Student: A tyrosine near the start of the target chain sits on a strand at an otherwise largely helical site. How does a nanobody engage it?

The target, a bacterial plasmid stabilization protein, is: MTYCFHPAAEAEYLECIAWYESKRPGLGFTYLAEFERVMAVVCESPRRYSVEKGPDVRRIGMKRFPYNVLYRETAGAVQVLAVSHHRRRPQYWLGRL

The starting nanobody is: QVQLQESGGGLVQPGSSLRLSCAASGFTFSSHRMHWVRQAPGKGPEWVSIIGGSGGKANYATSVKGRFSISRDNPSKTLYLQMNSLRPEDSAVYYCARNPFGNFIDRILEDDKYRGQGTQVTVSS

Tutor: That is target Tyr3, numbering each chain sequentially rather than by antibody convention. Binder Arg33 in CDR1 and Asn99 in CDR3 hydrogen-bond to it, and Arg33 also forms salt bridges with target Glu10 and Glu36. However believable, all structures and binding effects here are computed, not measured.

Student: Each step mutates the incumbent, the best binder so far. What does Gly102→Asn in CDR3 do?

Tutor: It is a predicted loss. The glycine only grazes target Glu36, and the variant cannot be placed reliably, so contacts offer no explanation.

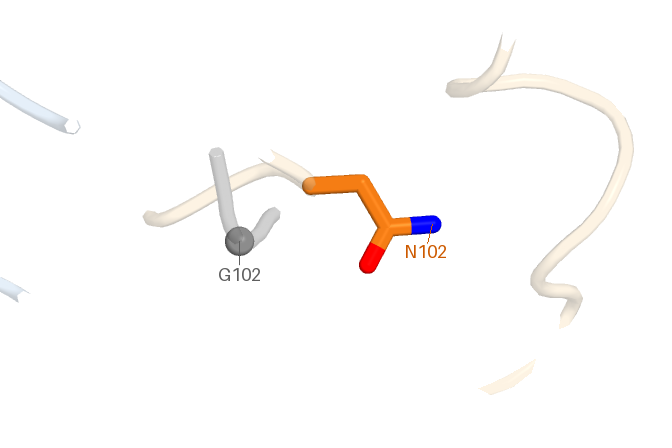
Gly102→Asn is overlaid on the earlier pose, old side chain gray and new orange, with no target residue (blue in other close-ups) near enough to draw. Here and below, any dashes link polar atoms that lie close in one sampled model; the discussion ignores those that don't recur across predictions.

Student: And Asn103→Met, next door?

Tutor: The calculation disfavors it. The asparagine brushes target Ala40, but the methionine variant's placement is uncertain, leaving the cause open. The start remains the incumbent.

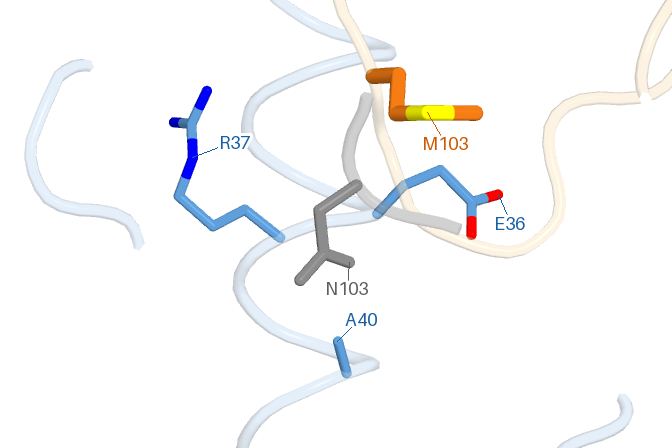
Asn103→Met is shown with target Glu36, Arg37 and Ala40.

Student: What about Phe101→Gly with Asn103→Gly?

Tutor: A large predicted gain, and both carry forward. The old side chains hardly engage target Leu32 and Ala40, and the glycines also touch the target only lightly. Nearby, however, binder Phe104 now packs against target Arg37 and binder Ile105 against target Glu36, although Asn99 loses its bond to target Tyr3. Less bulk and a freer backbone may let CDR3 settle, but neither mutation can be credited alone.

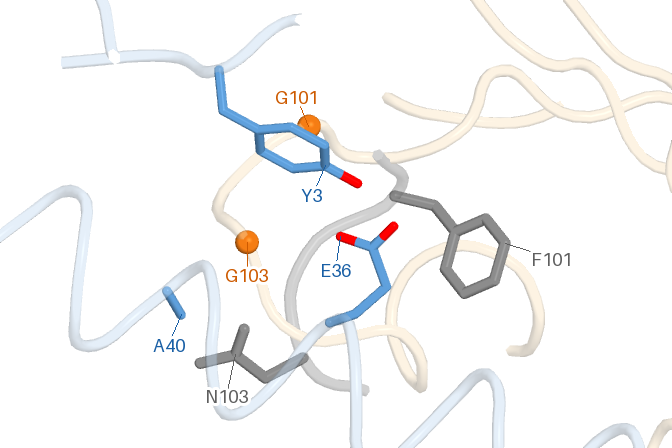
Phe101→Gly and Asn103→Gly are shown on the new pose with target Tyr3, Glu36 and Ala40.

Student: How do Gly102→Ser and Gly103→Ser fare together?

Tutor: They are predicted to be severely damaging. The glycines skim the target around Glu36 and Ala40, while the variant has no dependable pose. Perhaps even serine crowds this turn or restricts its backbone.

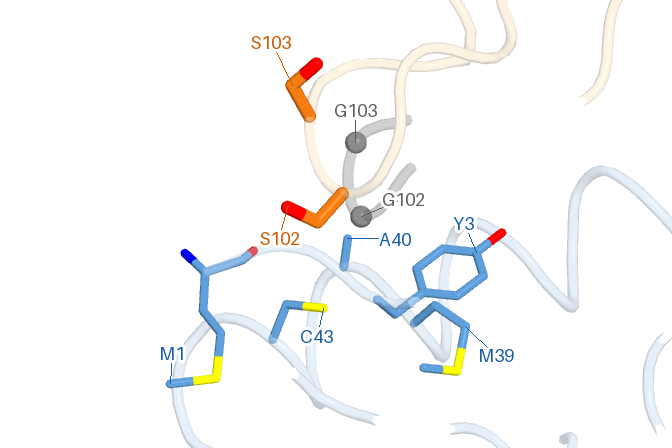
Gly102→Ser and Gly103→Ser are overlaid on the earlier pose with target Met1, Tyr3, Met39, Ala40 and Cys43.

Student: What happens with Gly55→Thr in CDR2?

Tutor: It is favored by the calculation and joins the incumbent. Glycine has no lasting contact, whereas threonine hydrogen-bonds to target Glu10 through backbone and side chain and rests against Glu10 and Ala11. The backbones of binder Gly53 and Ser54 also bond to that glutamate, suggesting a loop that cups the carboxylate with donors.

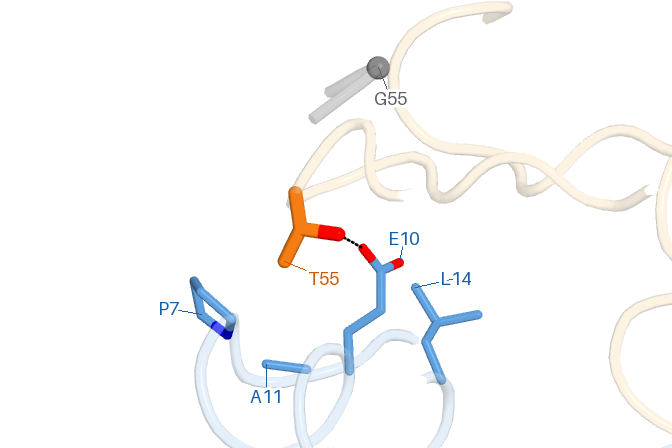
Gly55→Thr is shown on the new pose with target Pro7, Glu10, Ala11 and Leu14.

Student: And His35→Ile in CDR1 with Asp106→Tyr in CDR3?

Tutor: That pair is far inferior by the score. His35 packs against target Leu32, and Asp106 against target Phe29 while forming a salt bridge with target Arg37. The replacements keep only glancing contact, and the bridge disappears. Binder Glu46 also comes near the like-charged target Glu21. Poorer fit and charge pairing probably both contribute.

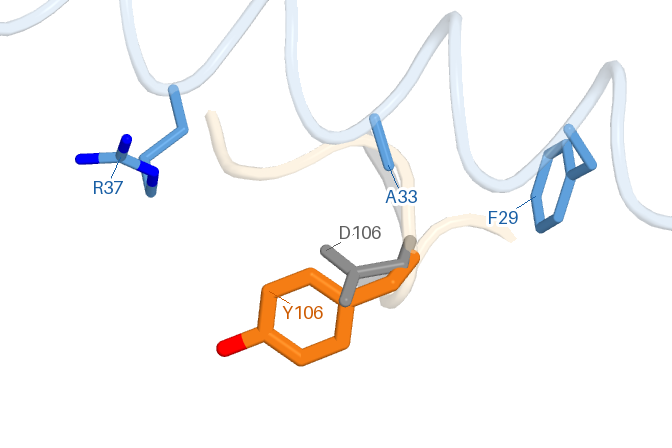
Asp106→Tyr is shown with target Phe29, Ala33 and Arg37.

Student: What of Lys57→Ser in CDR2 with Phe104→Ser in CDR3?

Tutor: This step brings a predicted loss. Lys57 lies along target Ala11 and Leu14, and Phe104 against target Arg37. Ser57 scarcely reaches Leu14, and Ser104 holds no stable contact. Serine seems too short, though the two effects are not separated.

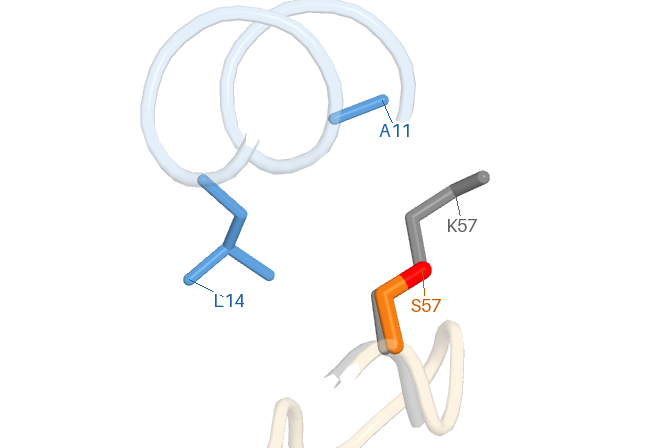
Lys57→Ser is shown with target Ala11 and Leu14.

Student: How does Ser54→Phe in CDR2 compare?

Tutor: It is predicted to be tolerated, ranking about level, so the incumbent keeps serine. The backbone bond to target Glu10 survives, and the ring adds packing with target Phe5, Pro7 and Glu10. Meanwhile binder Trp47 loses target Leu32 and binder Ile105 loses target Glu36, which may cancel the benefit.

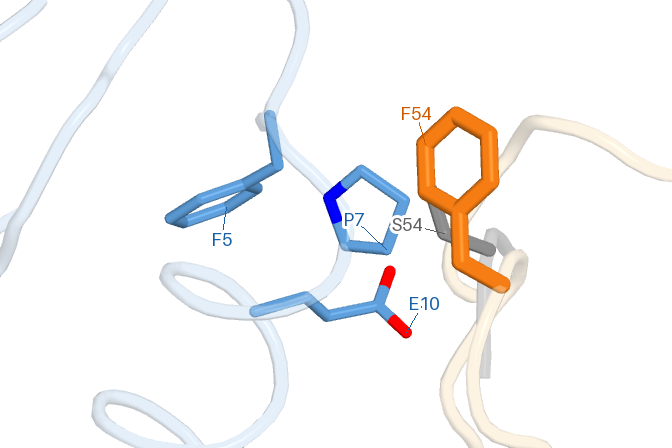
Ser54→Phe is shown with target Phe5, Pro7 and Glu10.

Student: And Thr55→Lys with Asn59→Trp, both in CDR2?

Tutor: The calculation strongly disfavors them. Lysine keeps none of threonine's contacts, and the neighboring backbone bonds to target Glu10 vanish. Asn59 bonds to the backbone of target Leu14 and nestles against Ile17 and Ala18; tryptophan retains only Ala18. Either disruption could account for the result.

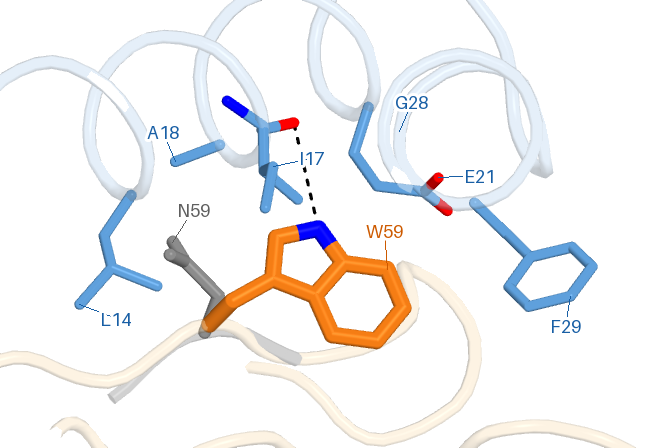
Asn59→Trp is shown with target Leu14, Ile17, Ala18, Glu21, Gly28 and Phe29.

Student: What does Gly101→Asn do in CDR3?

Tutor: It is predicted to be advantageous and is carried forward. Glycine merely brushes target Tyr3 and Glu36. Asparagine packs against Tyr3 and hydrogen-bonds to that residue's backbone, while its own backbone bonds to target Thr2. Binder Asn99 regains its bond to Tyr3 too. A compact amide seems well matched to this strand's available backbone groups.

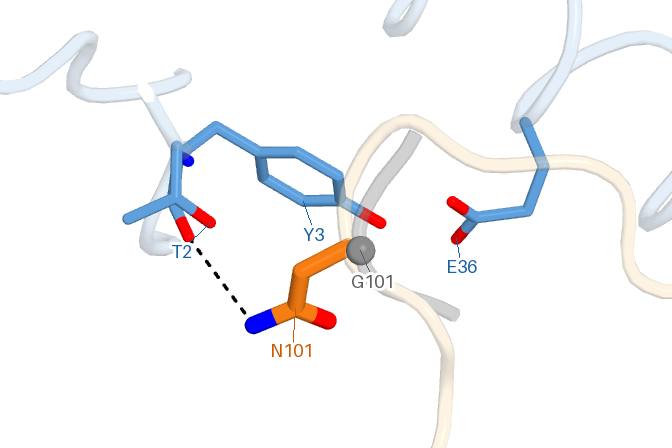
Gly101→Asn is shown with target Thr2, Tyr3 and Glu36.

Student: How about Ser54→Tyr in CDR2 with Ile105→Phe in CDR3?

Tutor: They are about even by the score, and neither is kept. Tyrosine, like phenylalanine earlier, adds packing with target Phe5, Pro7 and Glu10. Phe105 keeps isoleucine's contacts with target Phe29, Leu32 and Glu36 but drops Ala33, and binder Asp106 slips off Phe29. The gains and losses may balance.

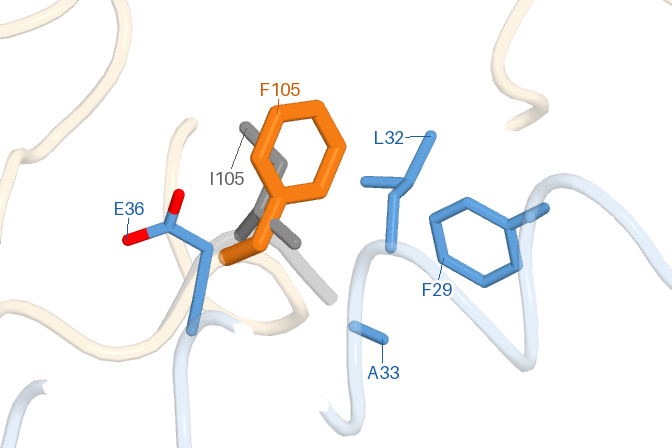
Ile105→Phe is shown with target Phe29, Leu32, Ala33 and Glu36.

Student: And Asn59→Tyr by itself?

Tutor: A large predicted loss. The ring lies against target Leu14 and Ala18, but the bond to Leu14's backbone and the packing with Ile17 are gone, as is binder Asp106's contact with target Phe29. Tryptophan forfeits the same local contacts, so a small polar side chain apparently fits this helix better than a ring.

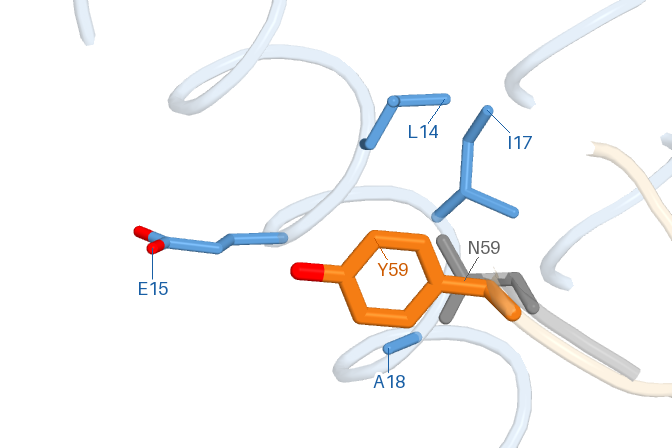
Asn59→Tyr is shown with target Leu14, Glu15, Ile17 and Ala18.

Student: What comes of Gly102→Arg?

Tutor: It is inferior by the score. In this incumbent, glycine's backbone bonds to target Glu36; arginine instead leans on target Thr2. Binder Asn101 trades its bonds with target Thr2 and Tyr3 for a backbone-to-backbone bond with Tyr3, and binder Gly103 picks up Glu36. The loop seems to rearrange around the side chain without fully compensating.

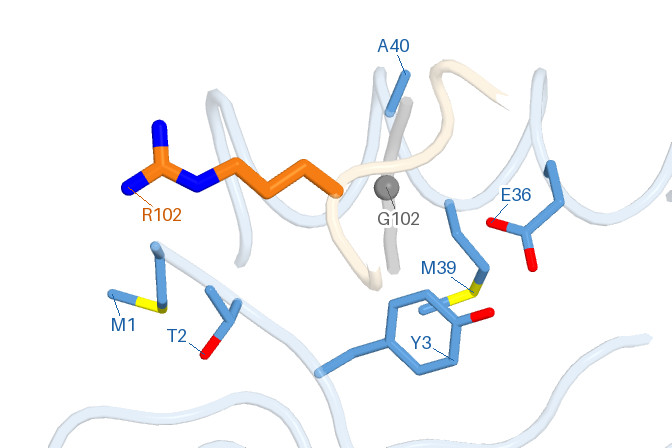
Gly102→Arg is shown with target Met1, Thr2, Tyr3, Glu36, Met39 and Ala40.

Student: And Gly53→Ile in CDR2 with Gly102→Val?

Tutor: Together they are predicted to be highly damaging. Ile53 preserves the backbone bond to target Glu10, but binder Thr55 loses its side-chain bond there. Valine gives up target Glu36 for contact with Thr2, and binder Asn101 loses its hydrogen bonds to the target. Both loops are disturbed, so the blame cannot be divided.

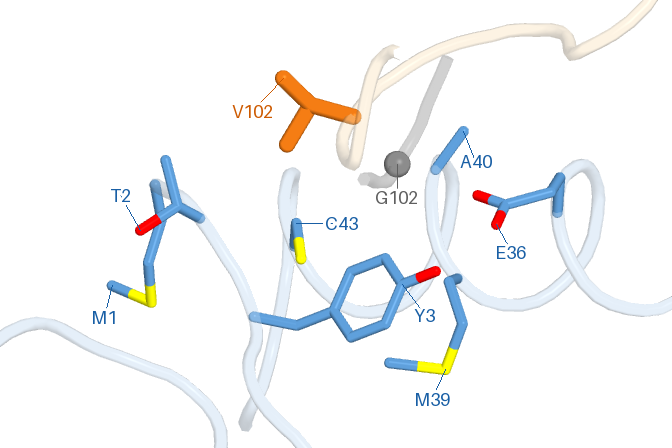
Gly102→Val is shown with target residues including Thr2, Tyr3, Glu36, Met39 and Ala40.

Student: What does Pro100→His do in CDR3?

Tutor: It is heavily disfavored by the calculation. Either residue only grazes target Glu36, so direct contact explains little. Elsewhere, binder Arg33 loses its salt bridge to target Glu10, Asn101 its bond to target Thr2, and Asp106 its packing with target Phe29. Proline's rigidity may keep these residues positioned.

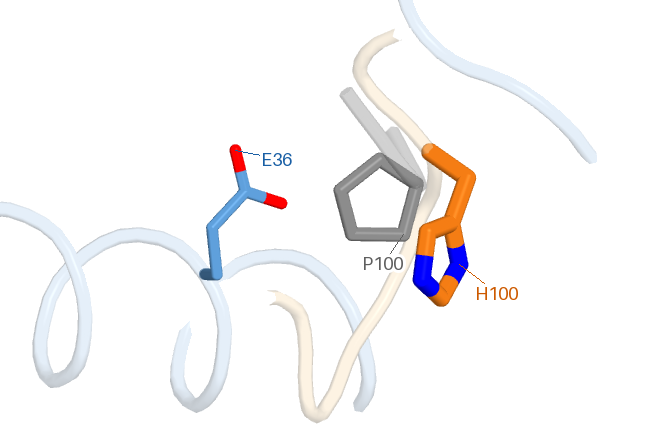
Pro100→His is shown with target Glu36.

Student: How does Thr55→Gly fare?

Tutor: The reversal is a predicted loss. Threonine's bonds to target Glu10 and its packing with Glu10 and Ala11 disappear, and binder Asn101 loses its bond to the backbone of target Tyr3. This agrees with the earlier comparison at this position.

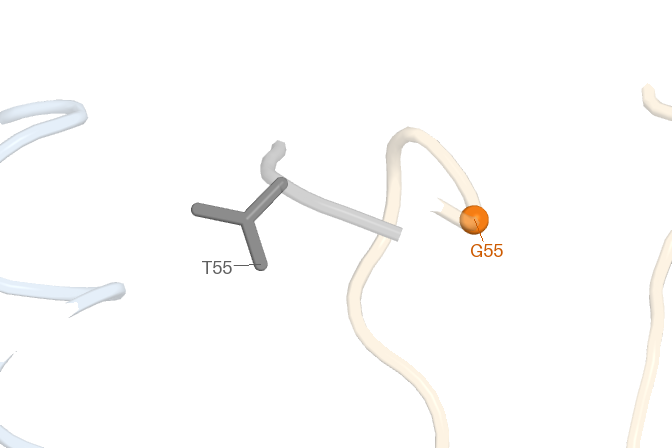
Thr55→Gly is shown on the new pose, with no target residue near enough to draw.

Student: And Ile50→Glu with Gly53→Tyr, both in CDR2?

Tutor: The calculation finds little difference, and the incumbent stands. Glu50 keeps isoleucine's contact with target Leu14 and adds packing and a hydrogen bond with target Tyr13. Tyr53 retains the bond to target Glu10 and adds one to target Phe5's backbone. Possibly offsetting this, binder Arg33 loses its Glu10 salt bridge and its packing with target Tyr3, and binder Asn101 its bond to target Thr2.

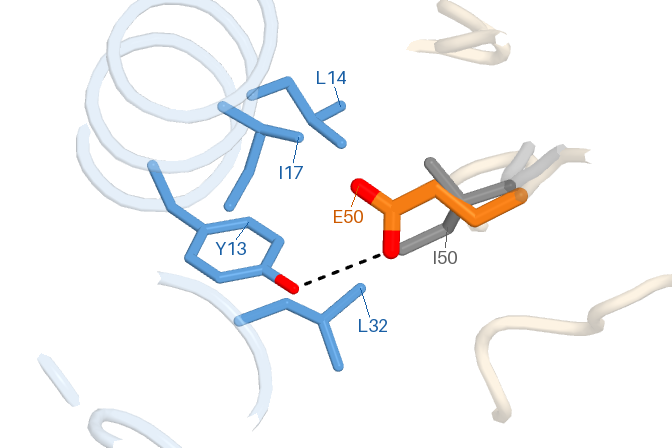
Ile50→Glu is shown with target Tyr13, Leu14, Ile17 and Leu32.

Student: Which design ranks highest overall?

Tutor: The one carrying Gly55→Thr, Phe101→Asn and Asn103→Gly. It is far superior to the start by the score, and its interface is predicted with confidence.

Its sequence is: QVQLQESGGGLVQPGSSLRLSCAASGFTFSSHRMHWVRQAPGKGPEWVSIIGGSTGKANYATSVKGRFSISRDNPSKTLYLQMNSLRPEDSAVYYCARNPNGGFIDRILEDDKYRGQGTQVTVSS

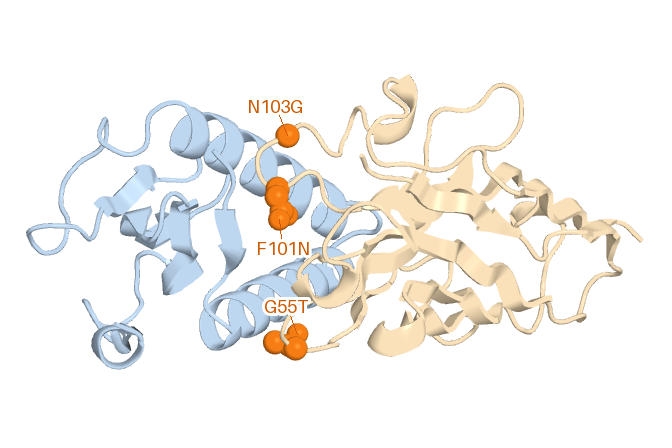
The whole final complex is shown with the target pale blue, the binder pale orange and side chains that differ from the start as orange spheres.

Student: So what does this target want from a binder?

Tutor: The predictions favor hydrogen-bond donors and positive charge facing its glutamates. Binder Arg33 pairs with target Glu10 and Glu36, binder Thr55 and the adjacent backbone surround Glu10, and binder Lys57 and Thr62 meet target Glu15 and Glu21. Compact amides suit binder positions 59, 99 and 101, against the backbone of target Leu14 and around target Tyr3. Binder His35, Trp47 and Ile105 cover the hydrophobic patch at target Phe29 and Leu32, while binder Phe104 and Asp106 offer target Arg37 a ring and an opposite charge.

Within the binder, the predictions favor Pro100 and glycines at 102 and 103, probably for loop shape. An aromatic ring at 54 is tolerated without evident benefit. They argue against any tested side chain at 102, large rings at 59, replacing Thr55 or Pro100, and shortening 57 and 104 together.